# Substitutions in a minibinder designed against SecB

The target was the preprotein translocase subunit SecB from Veillonella.

Target sequence: MRKSKLQFSTPILKSNYIAINDAFIASNKPDSLNEIEMPIDHEVGYSEKDGNSVFVQLRVTVGEENDKYPFVACIEMLAKFTWDESLKESTIDKLLKINAPAHLLSYARPIISLLTSMTPFPAYNIPFMNFIEPTEEDKKEISN

Starting binder sequence: HRRERSRRLLLRLLRRAERLFGRGDEREIARLYREFRRQERISPVDKLQLSMIFRSYFRFHRRARRNPRRARAIGRMYMRFIRRYRREVAAQ

Predicted starting complex, target first:
Amino acid sequence: MRKSKLQFSTPILKSNYIAINDAFIASNKPDSLNEIEMPIDHEVGYSEKDGNSVFVQLRVTVGEENDKYPFVACIEMLAKFTWDESLKESTIDKLLKINAPAHLLSYARPIISLLTSMTPFPAYNIPFMNFIEPTEEDKKEISN
Amino acid sequence: HRRERSRRLLLRLLRRAERLFGRGDEREIARLYREFRRQERISPVDKLQLSMIFRSYFRFHRRARRNPRRARAIGRMYMRFIRRYRREVAAQ
């Protein structure tokens, strides 16, 4: 058995935040939420590389702080990723753009579920996410 | 010495960011974002954290810019993120 050419530090929960919309609770019954599609957003950030390592951070936000949604929840996961010097730069870029965020998401998913389960509303479970770079159509949809 | 000067600079930027997010002053927030990106004395992890906060703010703010109440709520959310981060840096 051999170690992967991409290694990582234990992920750190850099921040967590949840805010419940009390007005929404007062105006809506919990079961009415089955019909509301909660918006989800994510962002991945990278430090400058330091030799063969880099910090990668994933931010996930569920909901919005407005009258339409029961809550907003946001967390940030951070880890240091290190790779074998023999890897091509294109391979390193692919691993950092796809594998690293997916790895951080695996830590973020249970945390969001736990945070949102402590509300009067059903817990939110993050779906599978595609970290492959968006196409022109994807960019247009985000803008709209 | 150098660490303390870098920490003081970071705290100064964070205090400014906290005030600006609290007021919802998007133009000044954008100016501050460009300023901190030019700083060479801020650590890579701190630059990453700030960059993530500001970029996320601009995305949500753009979605809400035609709704002043929603835009201010977004500003308060990011003010709280900055405040927590500032307190962590101050405790180091």

All structures here were predicted, and each effect came from comparing computed interfaces, not from measurement.

## The acidic loop and the strand face

The first candidate put leucine in place of the binder's Arg69, alanine in place of Arg70 and glutamine in place of Arg80. It underperformed the starting design in silico. These helix 4 arginines had formed salt bridges with the target's Asp67, Glu64 and Glu65, respectively, and Arg80 had also hydrogen-bonded to and rested against target Tyr17. Losing so much complementary charge probably hurt, although the variant could not be placed reliably on SecB.

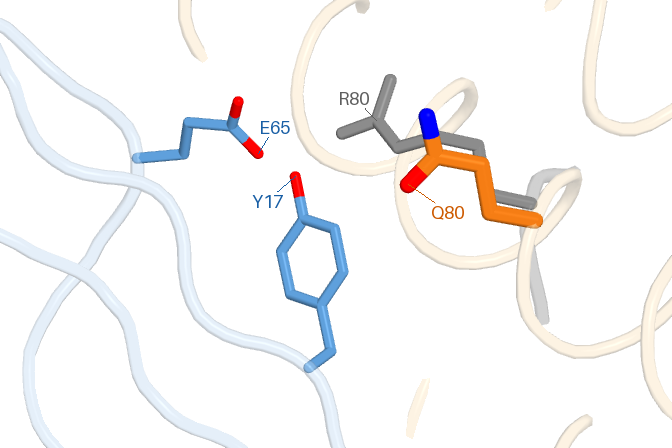
Glutamine in place of binder Arg80 near target Tyr17 and Glu65, with the old side chain gray, the new one orange and target residues blue. Dashes in these pictures mark polar contacts in a single prediction; the description keeps to bonds found in a majority of the models.

Glutamate in place of Met52, with valine in place of Arg62, was expected to reduce affinity. Binder Met52, on helix 3, had lain across the target's Glu43, Val44, Gly45, Gln57 and Arg59, whereas Arg62 had no consistent partner. The new binding mode was uncertain, but a carboxylate is costly to bury and might have been repelled by target Glu43.

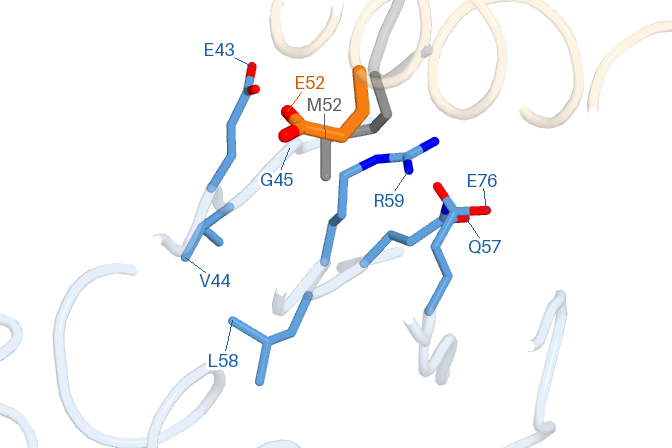
Glutamate in place of Met52, overlaid on the earlier pose, with target Glu43, Val44, Gly45, Gln57 and Arg59.

Next came isoleucine in place of Arg62 and valine in place of Arg69, a candidate that underperformed in silico. Only Arg69 had had a regular partner, target Asp67, and valine could not replace that salt bridge. Both new residues are also β-branched, which helices tolerate poorly. With no dependable model of the complex, either explanation was tentative.

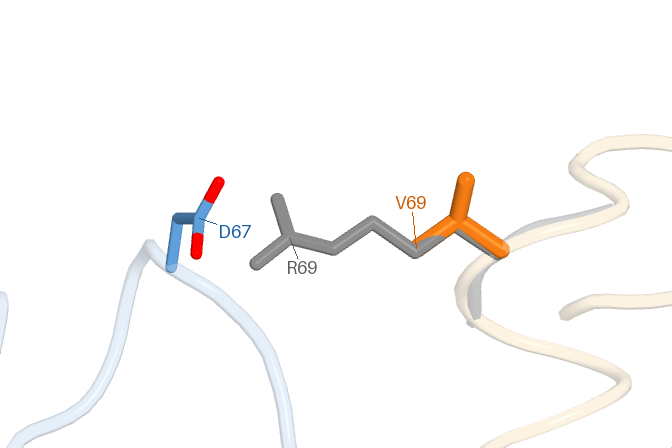
Valine in place of Arg69, overlaid on the earlier pose, with target Asp67.

Methionine in place of Gln49, proline in place of Arg59 and tyrosine in place of Arg80 together lowered the expected affinity. Gln49 had hydrogen-bonded to the target's Gln57 and Glu76, and binder Arg59 had paired with the target's Asp41 and Glu43. Proline may have both removed that pairing and bent helix 3, while tyrosine lacked the charge to pair with target Glu65. The prediction left the binder's placement unresolved.

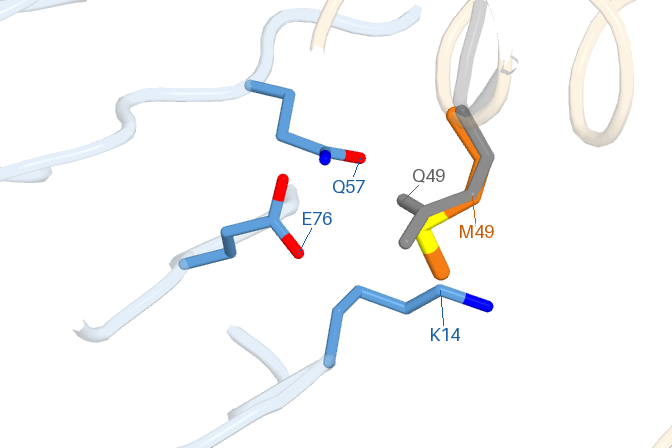
Methionine in place of Gln49, overlaid on the earlier pose, with target Lys14, Gln57 and Glu76.

A candidate with phenylalanine in place of Leu48, lysine in place of Arg62 and lysine in place of Arg70 underperformed in silico. Leu48 had nestled against the target's Gly45, Tyr46, Phe55 and Gln57. The lysines preserved charge, so a ring too bulky for that patch was one plausible cause. No trustworthy pose emerged, however, and lysine might also have paired less well with target Glu64.

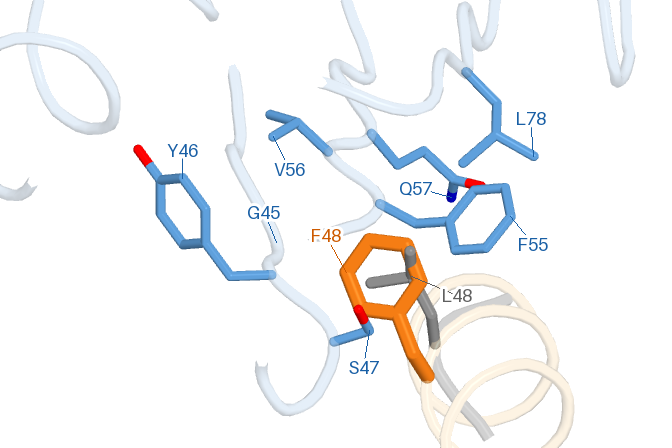
Phenylalanine in place of Leu48, with target Gly45, Tyr46, Phe55 and Gln57.

With tyrosine in place of Met52 and lysine in place of Arg55, affinity was expected to fall. A rigid ring may have followed the target's strands less well than flexible methionine. Lysine kept the charge that Arg55 had offered target Glu43, but has fewer ways to donate hydrogen bonds. The arrangement of the complex was too uncertain to distinguish these effects.

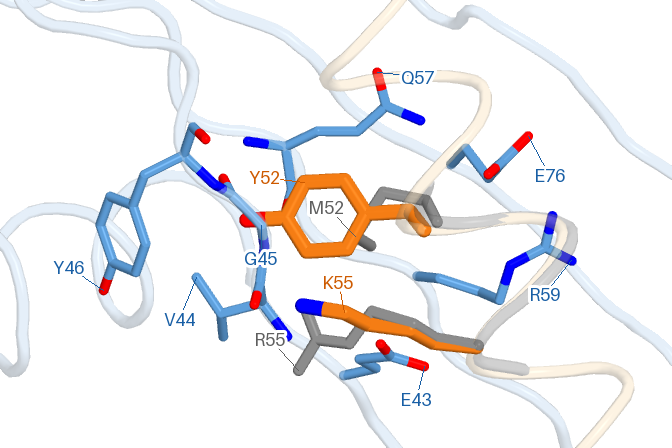
Tyrosine in place of Met52 and lysine in place of Arg55, overlaid on the earlier pose, with target Glu43, Gly45, Gln57 and Arg59.

Alanine in place of Ser6 and threonine in place of Met77 left performance in silico about the same. Ser6, on helix 1, had not engaged SecB, while Met77 had leaned on the target's Tyr17 and Val72. That hydrophobic contact may have contributed little, though the variant's pose was doubtful. The substitutions were not kept.

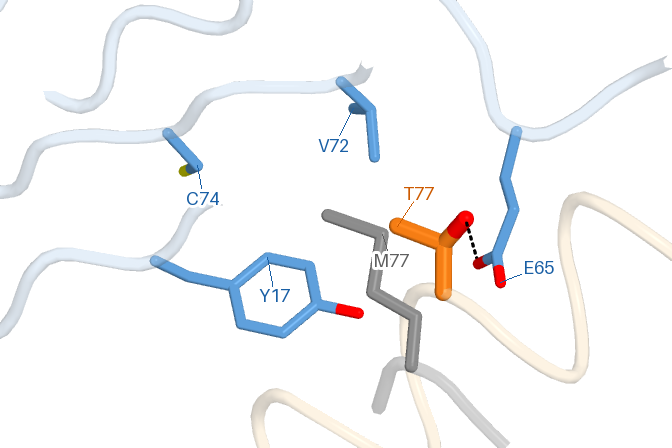
Threonine in place of Met77, with target Tyr17, Glu65, Val72 and Cys74.

The eighth candidate combined phenylalanine in place of Leu48, glutamate in place of Met52 and valine in place of Arg70, and it was expected to reduce affinity. It altered neighboring nonpolar contacts on helix 3 and removed the charge facing target Glu64. Any of these could have mattered, and the binder found no convincing placement. The starting sequence remained the best design so far.

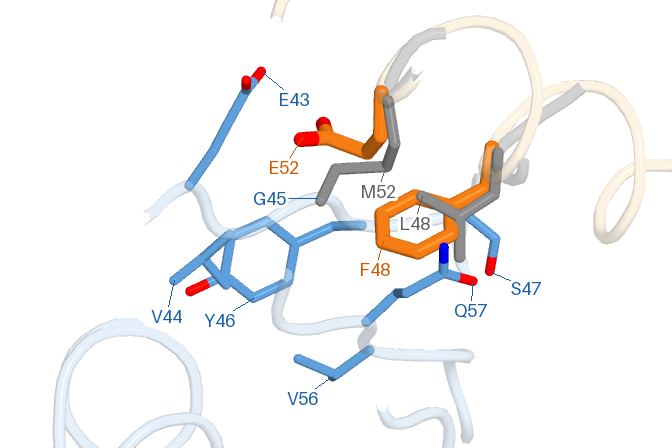
Phenylalanine in place of Leu48 and glutamate in place of Met52, overlaid on the earlier pose, with target Glu43, Gly45, Tyr46 and Gln57.

## Around the target's Lys14 and Arg59

Threonine in place of Gln49, with lysine in place of Glu88, outperformed the starting design in silico by a wide margin. Thr49 kept a hydrogen bond to target Gln57 and exchanged the one to Glu76 for one to Lys14. Binder Glu88 had only grazed that same target lysine, whereas Lys88 hydrogen-bonded to its backbone. Engaging Lys14 from both helix 3 and helix 4 may have steadied the complex, but neither substitution was tested alone.

The gain came even though binder Arg69 lost its salt bridge to target Asp67 and Arg80 no longer rested on target Tyr17, so those contacts appeared dispensable here. This became the best design so far, and both substitutions were carried forward.

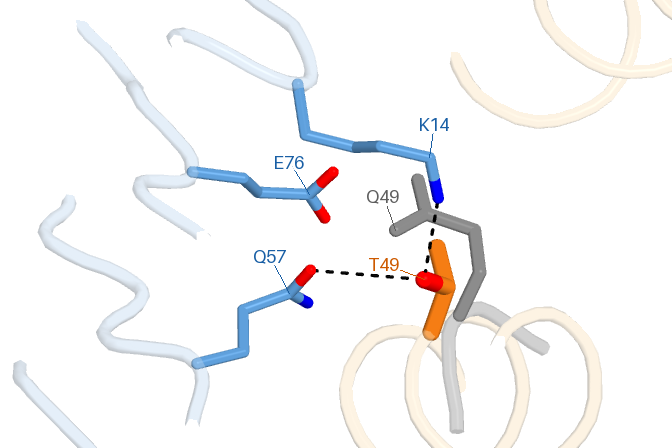
Threonine in place of Gln49, with target Lys14, Gln57 and Glu76.

Alanine in place of Arg69, histidine in place of Tyr78 and arginine in place of Phe81 were together expected to enhance affinity further. Position 69 was disengaged before and after, and His78 gave up only a faint touch on target Arg59. Phe81 had sat against the target's Tyr17, Arg59 and Cys74. Arg81 still lay along target Arg59, despite their like charges, and reached target Glu43 to form a salt bridge. That acid may have made the close arginines tolerable.

The binder also shifted. Its Arg84 gained a salt bridge to target Glu65, while Thr49 lost its bond to target Gln57, Met52 left target Arg59, and Arg55 parted from target Glu43. The benefit could not be assigned to one substitution, and all three entered the best design so far.

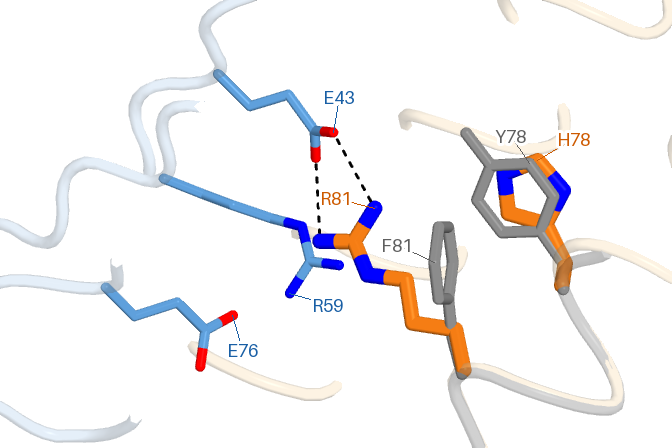
Arginine in place of Phe81 and histidine in place of Tyr78, with the old binder overlaid on the new pose, beside target Glu43, Arg59 and Glu76.

## Helix 3 and the target's Asp41 to Gly45

A candidate carrying isoleucine in place of Ser56, leucine in place of Arg59 and glutamine in place of Arg84 greatly underperformed the best design so far in silico. Ser56 had merely brushed target Glu43, but binder Arg59 had paired with target Asp41, and Arg84 had lain against target Tyr17 while pairing with Glu65. Neutralizing arginines on both helices probably explained the drop, though the resulting pose was unreliable.

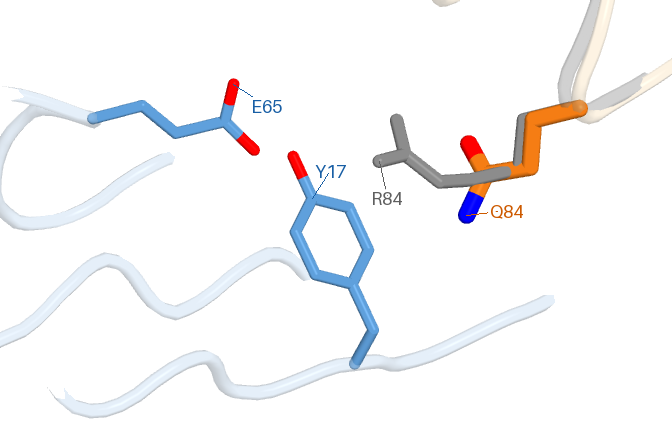
Glutamine in place of Arg84, overlaid on the earlier pose, with target Tyr17 and Glu65.

Methionine in place of Arg37 and alanine in place of Met52 were expected to reduce affinity sharply. Arg37, on helix 2, had no lasting contact with SecB, so suspicion fell on position 52. Alanine was probably too short to cover the target's Glu43, Val44, Gly45 and Gln57, especially since glycine offers no side chain to fill the gap. No well-defined complex was available to confirm this.

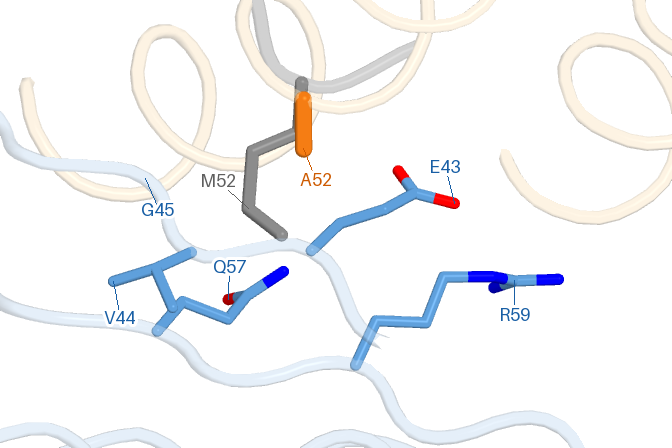
Alanine in place of Met52, overlaid on the earlier pose, with target Glu43, Val44, Gly45, Gln57 and Arg59.

Leucine in place of Pro44, together with leucine in place of Arg59, underperformed heavily in silico. Pro44 had only skimmed target Ser47, though it may have helped start helix 3. Leucine at binder position 59 again could not pair with target Asp41. The binding mode was unclear, but the repeated drop pointed toward that salt bridge.

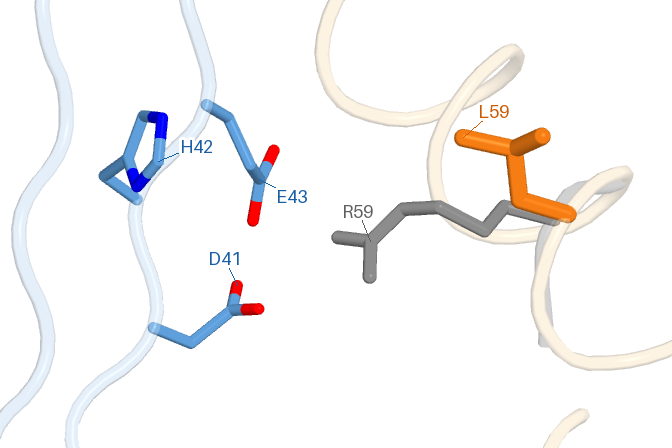
Leucine in place of Arg59, overlaid on the earlier pose, with target Asp41, His42 and Glu43.

For glutamate in place of Ser56 and lysine in place of Arg84, the expectation was reduced affinity. Glu56 formed a salt bridge with target Arg59 but also sat close to the like-charged target Asp41. Lys84 held neither of the arginine's target partners, Tyr17 and Glu65, which suggested that positive charge alone was insufficient there.

Other contacts rearranged too. Binder Arg55 regained target Glu43 and bonded to the backbone of target Val44, and Arg81 switched from target Glu43 to Glu76. Meanwhile Arg80 let go of target Glu65, and Lys88 released the backbone of target Lys14. The new pairings apparently did not make up for a looser helix 4.

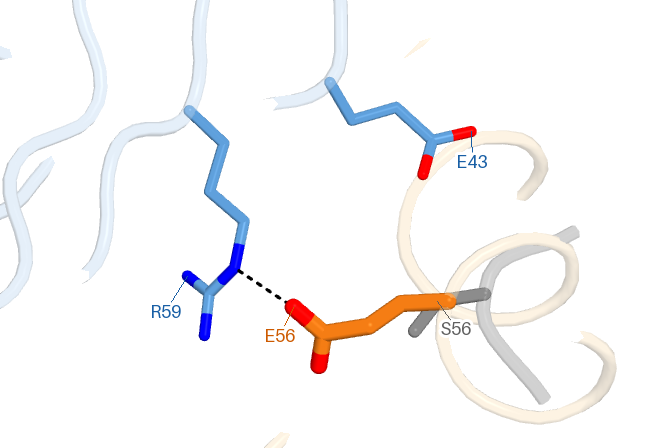
Glutamate in place of Ser56, with target Glu43 and Arg59.

## The binder's periphery and contact helices

With lysine in place of Glu40 and glycine in place of Arg66, the next candidate outperformed the best design so far in silico. Both positions lay in binder loops and neither held onto SecB before or after, so contacts did not explain the gain. Glycine might have eased the turn between helices 3 and 4, but that was conjecture. Both substitutions were carried forward.

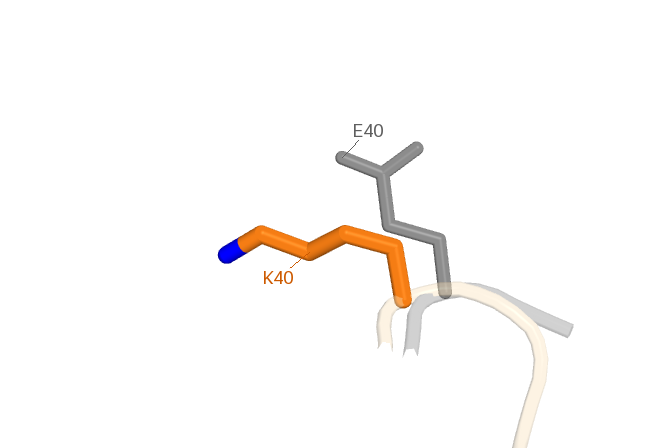
Lysine in place of Glu40, with no target residue close enough to be drawn.

Glycine in place of Glu28 and alanine in place of Phe58 left the expected affinity essentially unchanged. Neither the old nor the new residues made persistent contact with the target. Although Phe58 directly preceded binder Arg59 on helix 3, its ring seemed unimportant to the modelled interface. This pair was not retained.

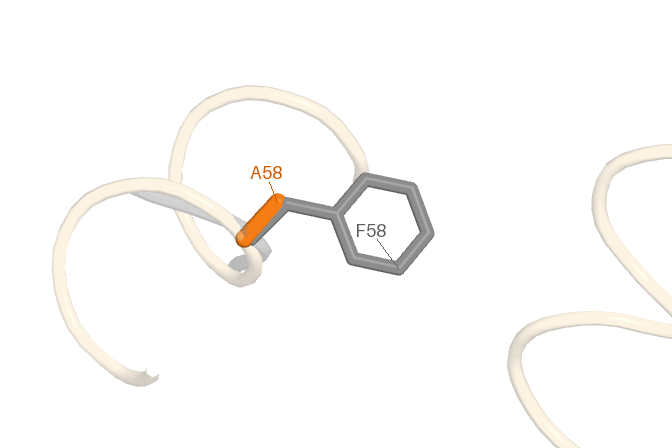
Alanine in place of Phe58, with no target residue close enough to be drawn.

Proline in place of Lys47, lysine in place of Met52 and leucine in place of Lys88 produced a candidate that underperformed severely in silico. Lys47 had had no regular partner, but proline could have distorted helix 3. Lys52 put a charge where methionine had covered the target's strands, and leucine's side chain could not hydrogen-bond to the backbone of target Lys14. The binder's position was poorly determined, leaving all three as suspects.

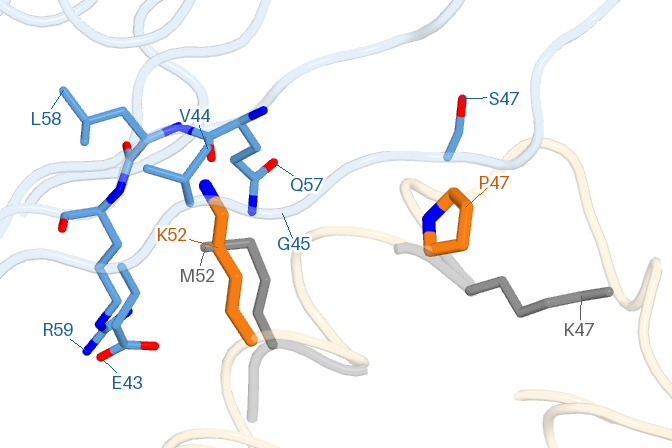
Lysine in place of Met52 and proline in place of Lys47, overlaid on the earlier pose, with target Glu43, Gly45, Ser47 and Gln57.

Proline in place of Thr49 and glutamate in place of Arg59 were expected to reduce affinity greatly. Pro49 lost the hydrogen bond to target Lys14 and only lightly touched it and Gln57. Glu59 found no partner where arginine had paired with target Asp41, as might be expected between acids. The binder shifted, and its Arg84 lost both a hydrogen bond to target Tyr17 and the salt bridge to Glu65. Disrupting helix 3 thus seemed to affect helix 4 as well.

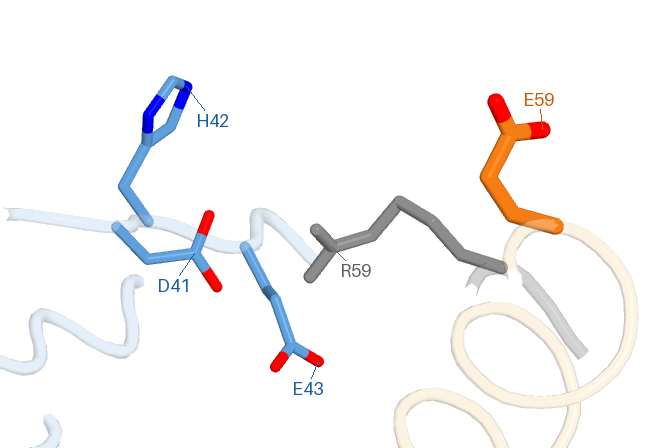
Glutamate in place of Arg59, with target Asp41, His42 and Glu43.

## The interface as a whole

The best design overall was the fifteenth candidate, which carried Lys40, Thr49, Gly66, Ala69, His78, Arg81 and Lys88. It far outperformed the starting design in silico, and its interface was predicted with confidence.

Final binder sequence: HRRERSRRLLLRLLRRAERLFGRGDEREIARLYREFRRQKRISPVDKLTLSMIFRSYFRFHRRARGNPARARAIGRMHMRRIRRYRRKVAAQ

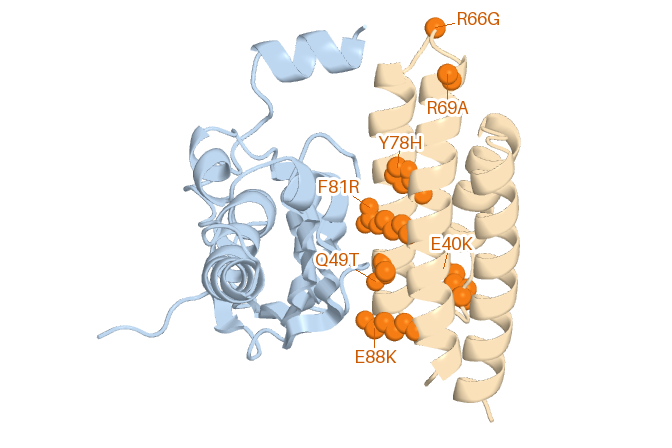
The final complex, with the target pale blue, the binder pale orange and side chains that differ from the start as orange spheres.

The predictions favored a nonpolar ridge on helix 3. Binder Val45 met the target's Lys14, Phe55 and Leu78, Leu48 covered its Gly45, Tyr46, Phe55 and Gln57, and Met52 spanned its Glu43 to Gly45 and Gln57. Around that ridge they favored hydrogen bonds to target Lys14, from a small polar Thr49 and, at the backbone, a long Lys88. They also favored arginines facing the target's acids: binder Arg59 at Asp41, Arg81 at Glu43, and Arg80 and Arg84 at Glu65, with Arg84 also engaging Tyr17.

The predictions disfavored candidates with a charged, aromatic or very small residue at binder position 52, phenylalanine at 48, a replacement for arginine at 59 or 84, or a new proline in helix 3. Because substitutions always came in groups, these were patterns and not isolated effects, with the most repeated support for keeping the binder's Met52 and Arg59.